Scientist: The surface this nanobody covers combines strands, helical residues and loops on a ribonucleases P/MRP subunit Pop8-like domain-containing protein from Strophariaceae.

The target sequence is: MQTTFLKAENFYFRLKVAPPTKNDLAIRKTIADALSQSFGQTSAATFLDILWTSEDGKECVIRVQRGDATKVAAALASWKELPRLSVSNESAFLPSILPTNGGL

The starting nanobody is: DVQLVESGGGSVQAGGSLRLSCAASGKLFNVLEKGWFRQAPGKEREGVAAGDVDDGGTYYADSVKGRFTVSLDNAENTVYLQMNSLKPEDTALYYCAAITKVRASPIRSGIKFYWGQGTQVTVSS

Colleague: All the structures and binding outcomes here are computed, not measured. Numbering runs sequentially along each chain, without an antibody scheme. The binder's CDR3 loop lies along the target strand from D49 to T53, while CDR1 and CDR2 meet the patch around target F93 and L94.

Scientist: Does the G110Q variant, in CDR3, enhance binding to the target?

Colleague: No, it is predicted to reduce binding, so the starting design remains the running best. The glycine only grazes target L51, W52 and L104. Glutamine lies against W52 and hydrogen-bonds to it, while binder R45 gains contact with target L104 and binder R108 loses target E55. The loop may need glycine's small size or backbone freedom more than the added contacts.

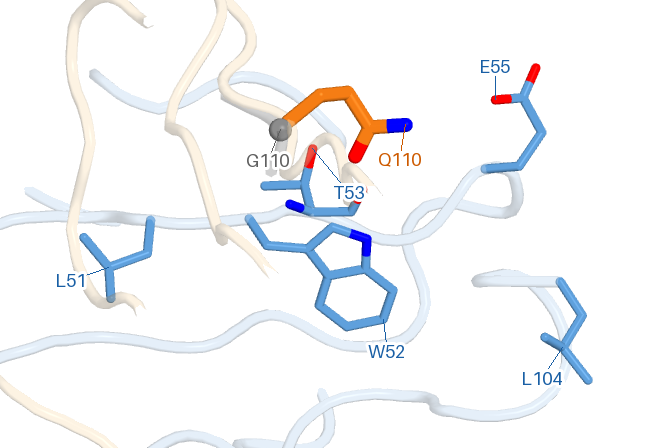
G110Q beside target L51, W52, T53, E55 and L104, with the old side chain gray, the new one orange and target residues blue. In every panel, a dashed line is a polar contact in that particular model; the text counts only contacts that most of the models share.

Scientist: Relative to the running best, is the E33G variant, in CDR1, a tighter or a looser binder?

Colleague: Neither; predicted affinity is about the same, and the swap is not kept. Glutamate skims target Y12 and A92 through P95, and glycine makes no lasting contact. Binder D52 and D55 gain hydrogen bonds to target Y12 and the N10 backbone, respectively. The acidic side chain apparently contributes little on this largely nonpolar patch.

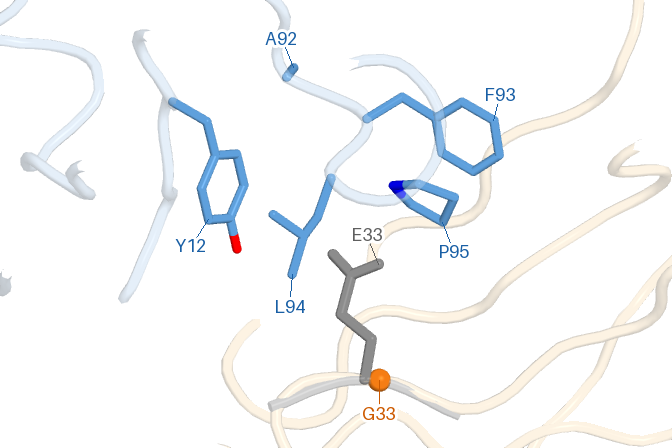
E33G with target Y12, A92, F93, L94 and P95.

Scientist: Is I111R, in CDR3, tolerated without loss of affinity?

Colleague: No, a great deal of predicted affinity is lost. Isoleucine nestles against target L51, W52 and L98, all hydrophobic. The arginine variant has no reliable placement, so its contacts are unknown, but burying a charge there is probably costly.

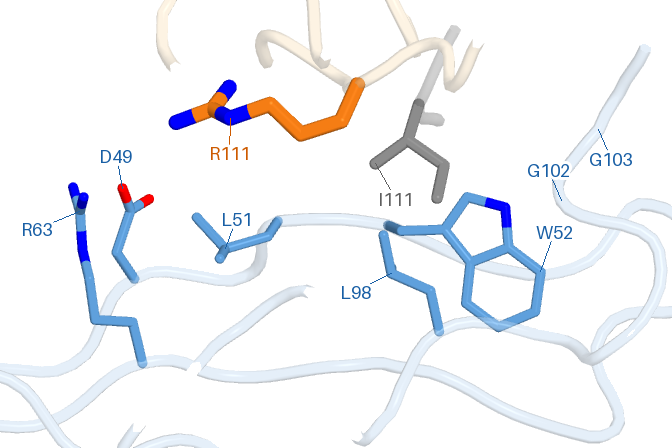
I111R with target D49, L51, W52, R63 and L98.

Scientist: Is the R108H variant, in the same loop, predicted to bind less well than the running best?

Colleague: Yes, far weaker binding is predicted. Arginine stretches along target K22, T53, S54 and E55 and hydrogen-bonds to the T53 backbone. With histidine, the binding arrangement is uncertain. A shorter, mostly neutral ring may be unable to replace arginine's reach and its charge near E55.

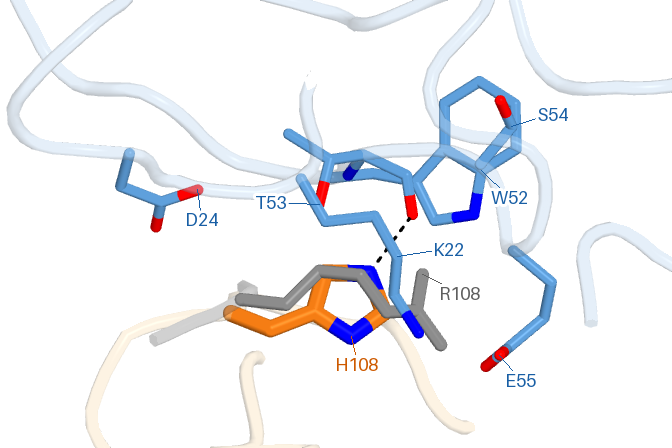
R108H with target K22, T53, S54 and E55.

Scientist: If we swap in I107L next door, does the binder hold onto the target any differently?

Colleague: Yes, it is predicted to lose much of its hold. Isoleucine rests on target N23, and its backbone hydrogen-bonds to that of target D24. The leucine variant cannot be positioned with confidence. Isoleucine's branching near the backbone might support the loop's shape, but the contacts don't explain so large a loss.

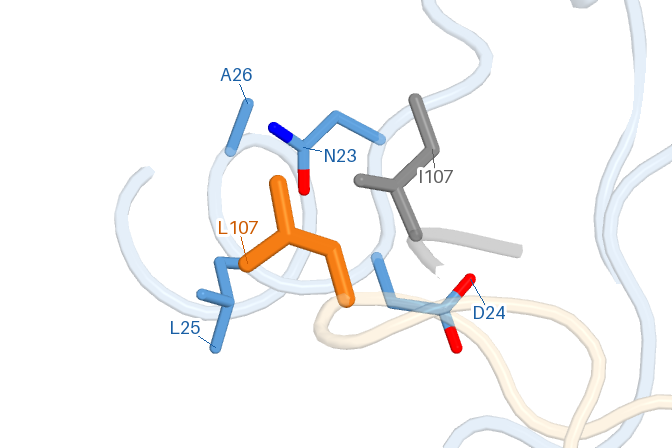
I107L, laid onto the earlier design's pose, with target N23, D24, L25 and A26.

Scientist: Is the L32D variant, in CDR1, worth pursuing for binding?

Colleague: No, its computed binding is far worse. Leucine bridges target L51 on the strand and L94 on a helix. No dependable structure emerges for the complex with aspartate, which likely removes that hydrophobic bridge and puts a charge where water is scarce.

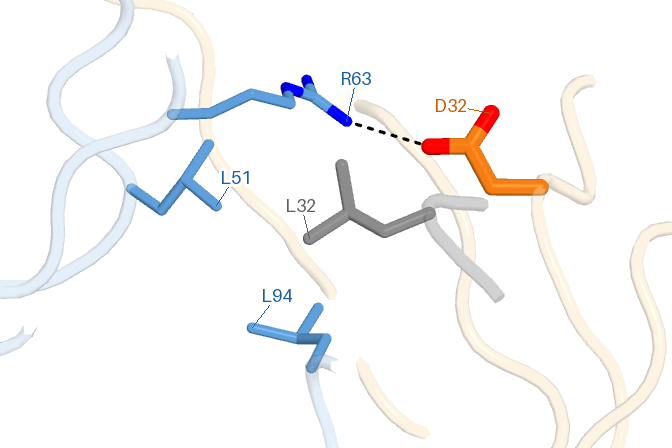
L32D with target L51, R63 and L94.

Scientist: Does the S109V variant, in CDR3, enhance binding?

Colleague: No, predicted binding is essentially unaltered, so serine stays. It touches target L51 and hydrogen-bonds to D24 and the backbones of I50 and T53. Valine keeps the backbone pairing with T53 and fits against D24, I50, L51 and W52, while binder R108 gains a bond to the target L104 backbone. These gains may offset the lost hydrogen bonds.

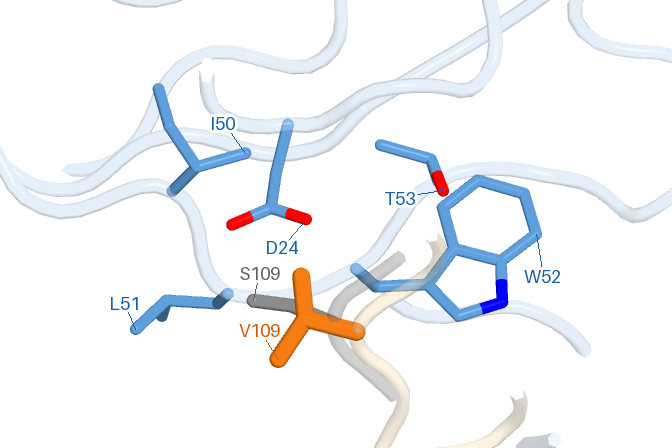
S109V with target D24, I50, L51, W52 and T53.

Scientist: Compared with the running best, is the I111K variant tighter or looser?

Colleague: Much looser, by prediction. Where isoleucine meets target L51, W52 and L98, lysine yields no trustworthy arrangement. It fares like arginine, which strengthens the inference that this hydrophobic cluster resists a long, positively charged side chain.

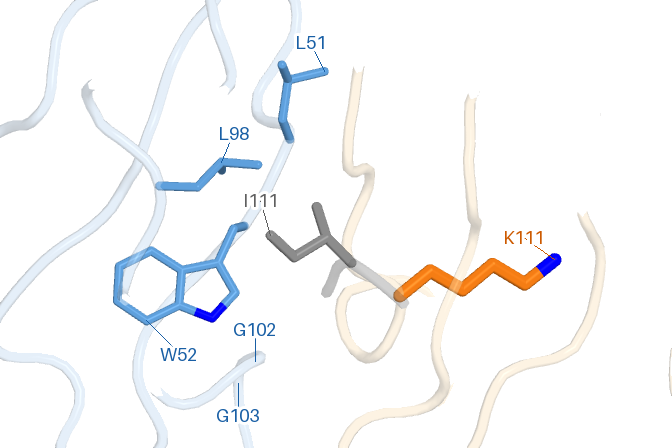
I111K with target L51, W52, L98, G102 and G103.

Scientist: Is E33Y tolerated without loss of affinity?

Colleague: Yes, and predicted affinity even improves, making this the running best. Tyrosine settles against target Y12, F93, L94 and P95, which glutamate hardly reaches. Binder D52 gains a hydrogen bond to target Y12, and binder D54 and D55 to target N10, though binder F37 loses target P95. The D52 and D55 bonds also appear with glycine, without benefit, so filling the nonpolar patch seems the likelier cause.

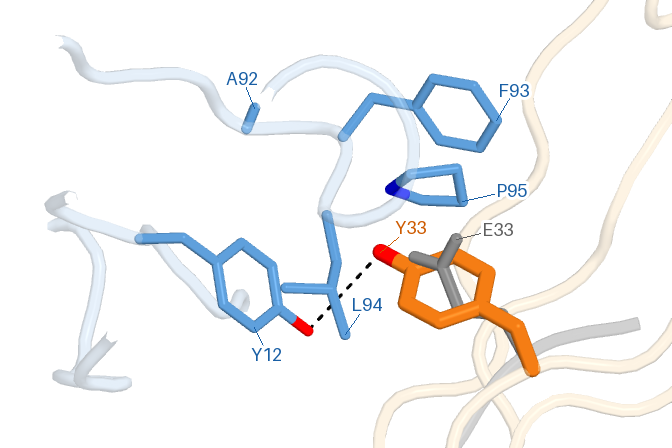
E33Y with target Y12, A92, F93, L94 and P95.

Scientist: Is the Y33R variant expected to bind less well than this running best?

Colleague: Yes, much weaker binding is expected, and tyrosine stays. The swap removes the ring lying on target Y12, F93, L94 and P95, and leaves the binder's position unresolved. Glutamate and glycine cause no such disruption, so arginine's combination of bulk and positive charge may be actively unfavorable.

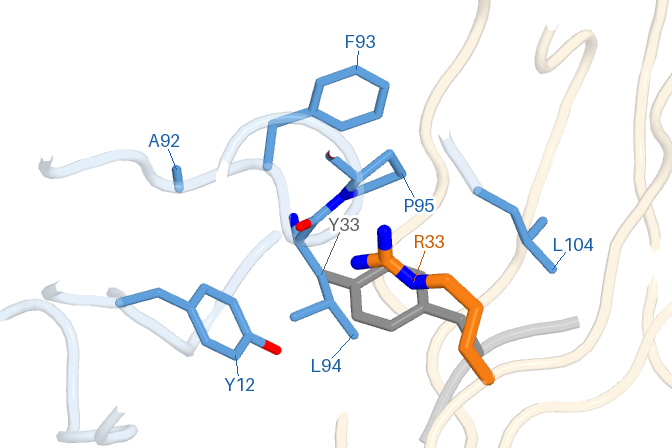
Y33R with target Y12, F93, L94, P95 and L104.

Scientist: With F113W swapped into CDR3, does the binder hold on any differently?

Colleague: Yes, it is modelled to hold on better, and W113 joins Y33 in the running best. Phenylalanine contacts target L98 and G102, whereas tryptophan contacts L98 and N101. Elsewhere, binder D55 loses touch with target A8. The broader ring plausibly covers this target loop more fully.

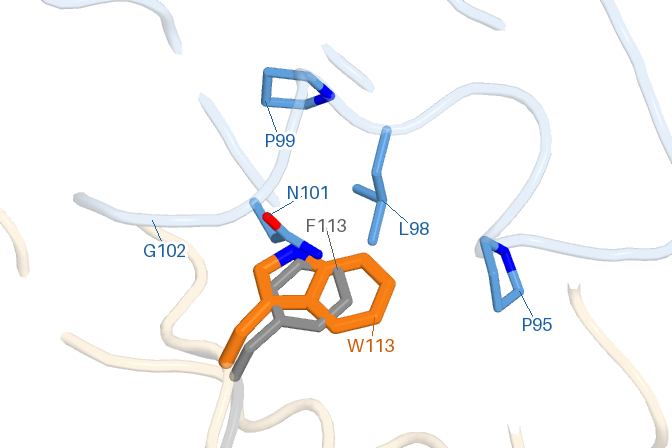
F113W with target P95, L98, P99, N101 and G102.

Scientist: On this background, is the G110Q variant worth pursuing?

Colleague: No, it is again predicted to bind worse. Glycine brushes target L51 and W52, glutamine adds packing and a hydrogen bond with W52, and binder D55 regains target A8. A loss on both backgrounds suggests a cost within the loop that these contacts don't reveal.

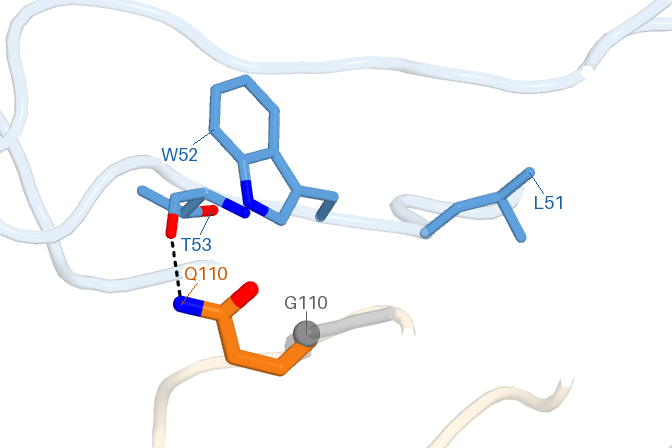
G110Q with target L51, W52 and T53.

Scientist: Does the A50V variant, in CDR2, enhance binding?

Colleague: No, it reduces predicted binding. Alanine and valine both sit against target F93, and binder D55 picks up target A8, so the contacts offer no clear reason. Perhaps the space beside the F93 ring suits a methyl group better than a branched side chain.

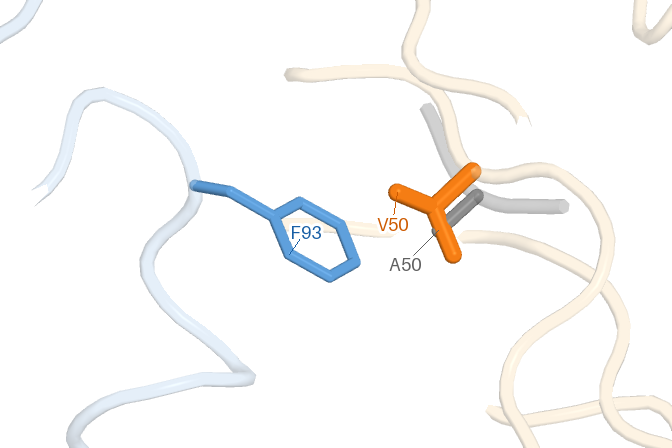
A50V with target F93.

Scientist: Relative to the running best, is the W113N variant a tighter or a looser binder?

Colleague: Looser, in the prediction. Tryptophan leans on target L98 and N101, while asparagine scarcely reaches N101 and G102 and loses L98. Both aromatic residues tried here contact L98, so a large nonpolar face appears to be what this position needs.

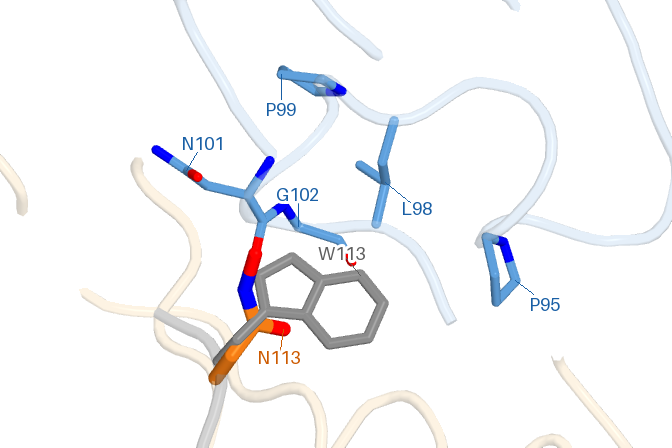
W113N with target P95, L98, P99, N101 and G102.

Scientist: Is R108V tolerated without loss of affinity?

Colleague: No, computed affinity falls. Arginine's contacts with target T53, S54 and E55, including its bond to the T53 backbone, give way to valine touching K22. Binder K101 also loses a hydrogen bond to the target I50 backbone. As with histidine, a shorter side chain seems unable to do arginine's job along this polar stretch.

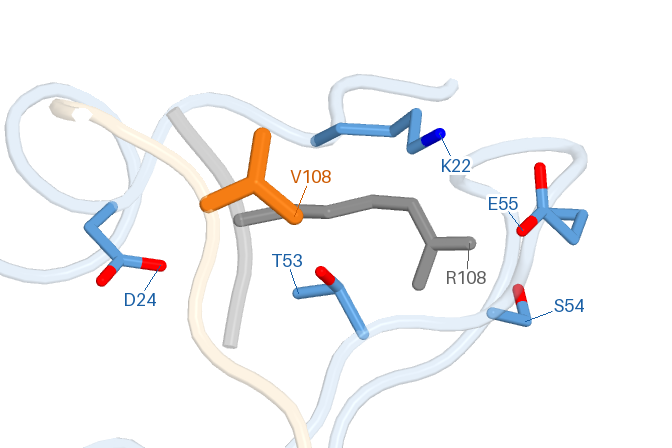
R108V with target K22, D24, T53, S54 and E55.

Scientist: Is weaker binding predicted for the Y33I variant?

Colleague: No, comparable binding is expected, and tyrosine is retained. In the running best it covers target F93, L94 and P95. Isoleucine keeps L94 and P95, while binder K101 loses its contacts with target I50 and L51. Hydrophobic contact with those helical residues may matter more than having a ring.

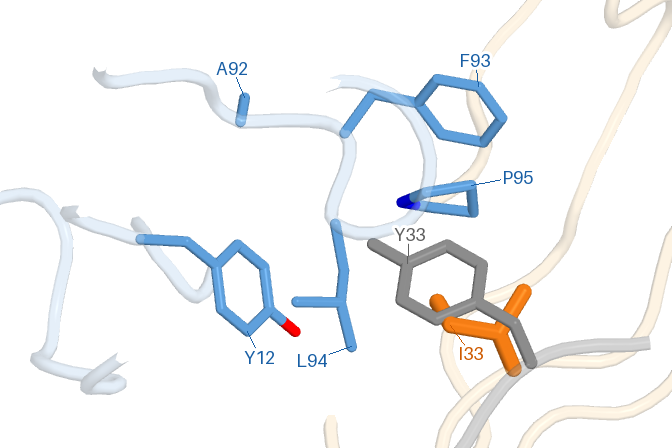
Y33I with target Y12, A92, F93, L94 and P95.

Scientist: If we swap in T58L, in CDR2, does the binder hold onto the target any differently?

Colleague: Yes, it is predicted to hold on better, and the swap is kept. Neither threonine nor leucine makes a persistent target contact. Elsewhere, binder W113 gains target P95, and binder K101 loses its bond to the target I50 backbone. The effect may be indirect, through the loop's position, but the contacts don't settle it.

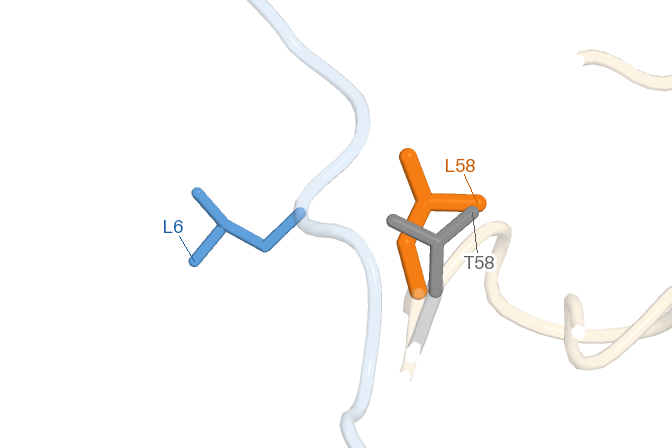
T58L with target L6.

Scientist: Which design is best overall?

Colleague: The one carrying E33Y, T58L and F113W. It is predicted to bind far better than the starting nanobody, and its interface is modelled with confidence.

Its sequence is: DVQLVESGGGSVQAGGSLRLSCAASGKLFNVLYKGWFRQAPGKEREGVAAGDVDDGGLYYADSVKGRFTVSLDNAENTVYLQMNSLKPEDTALYYCAAITKVRASPIRSGIKWYWGQGTQVTVSS

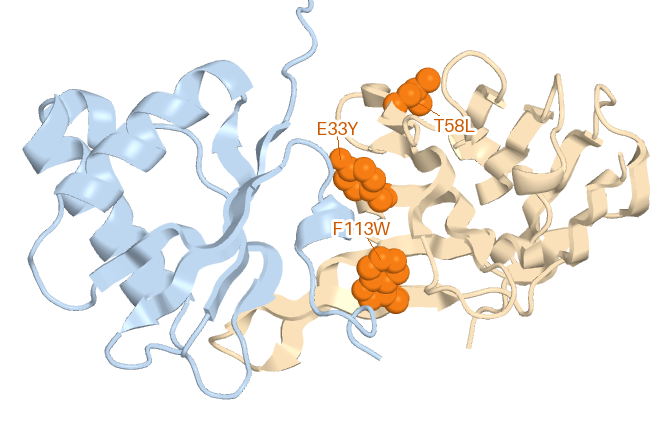
The whole final complex, with the target pale blue, the binder pale orange and the side chains from E33Y, T58L and F113W as orange spheres.

Scientist: So what does this target want from a binder?

Colleague: The predictions favor hydrophobic coverage of target L51, W52, F93, L94, P95 and L98. On the binder, that means leucine at 32, tyrosine or isoleucine at 33, isoleucine at 111 and an aromatic at 113, preferably tryptophan. Leucine at 58 helps for reasons that remain unclear.

They also favor preserving the CDR3 segment beside the target strand: isoleucine at 107, arginine at 108, serine or valine at 109, and glycine at 110, whose backbone pairs with target L51 in the final design. Binder K101 forms a salt bridge with target D49, and binder D52, D54 and D55 hydrogen-bond to target N10, though no swap tests those residues.

They disfavor aspartate at binder position 32, positive charge at 33 or 111, a small polar residue at 113, a shorter side chain at 108, and added bulk at 50 or 110. Even leucine for isoleucine at 107 is predicted to be very costly, so chemical similarity alone is a poor guide in this loop.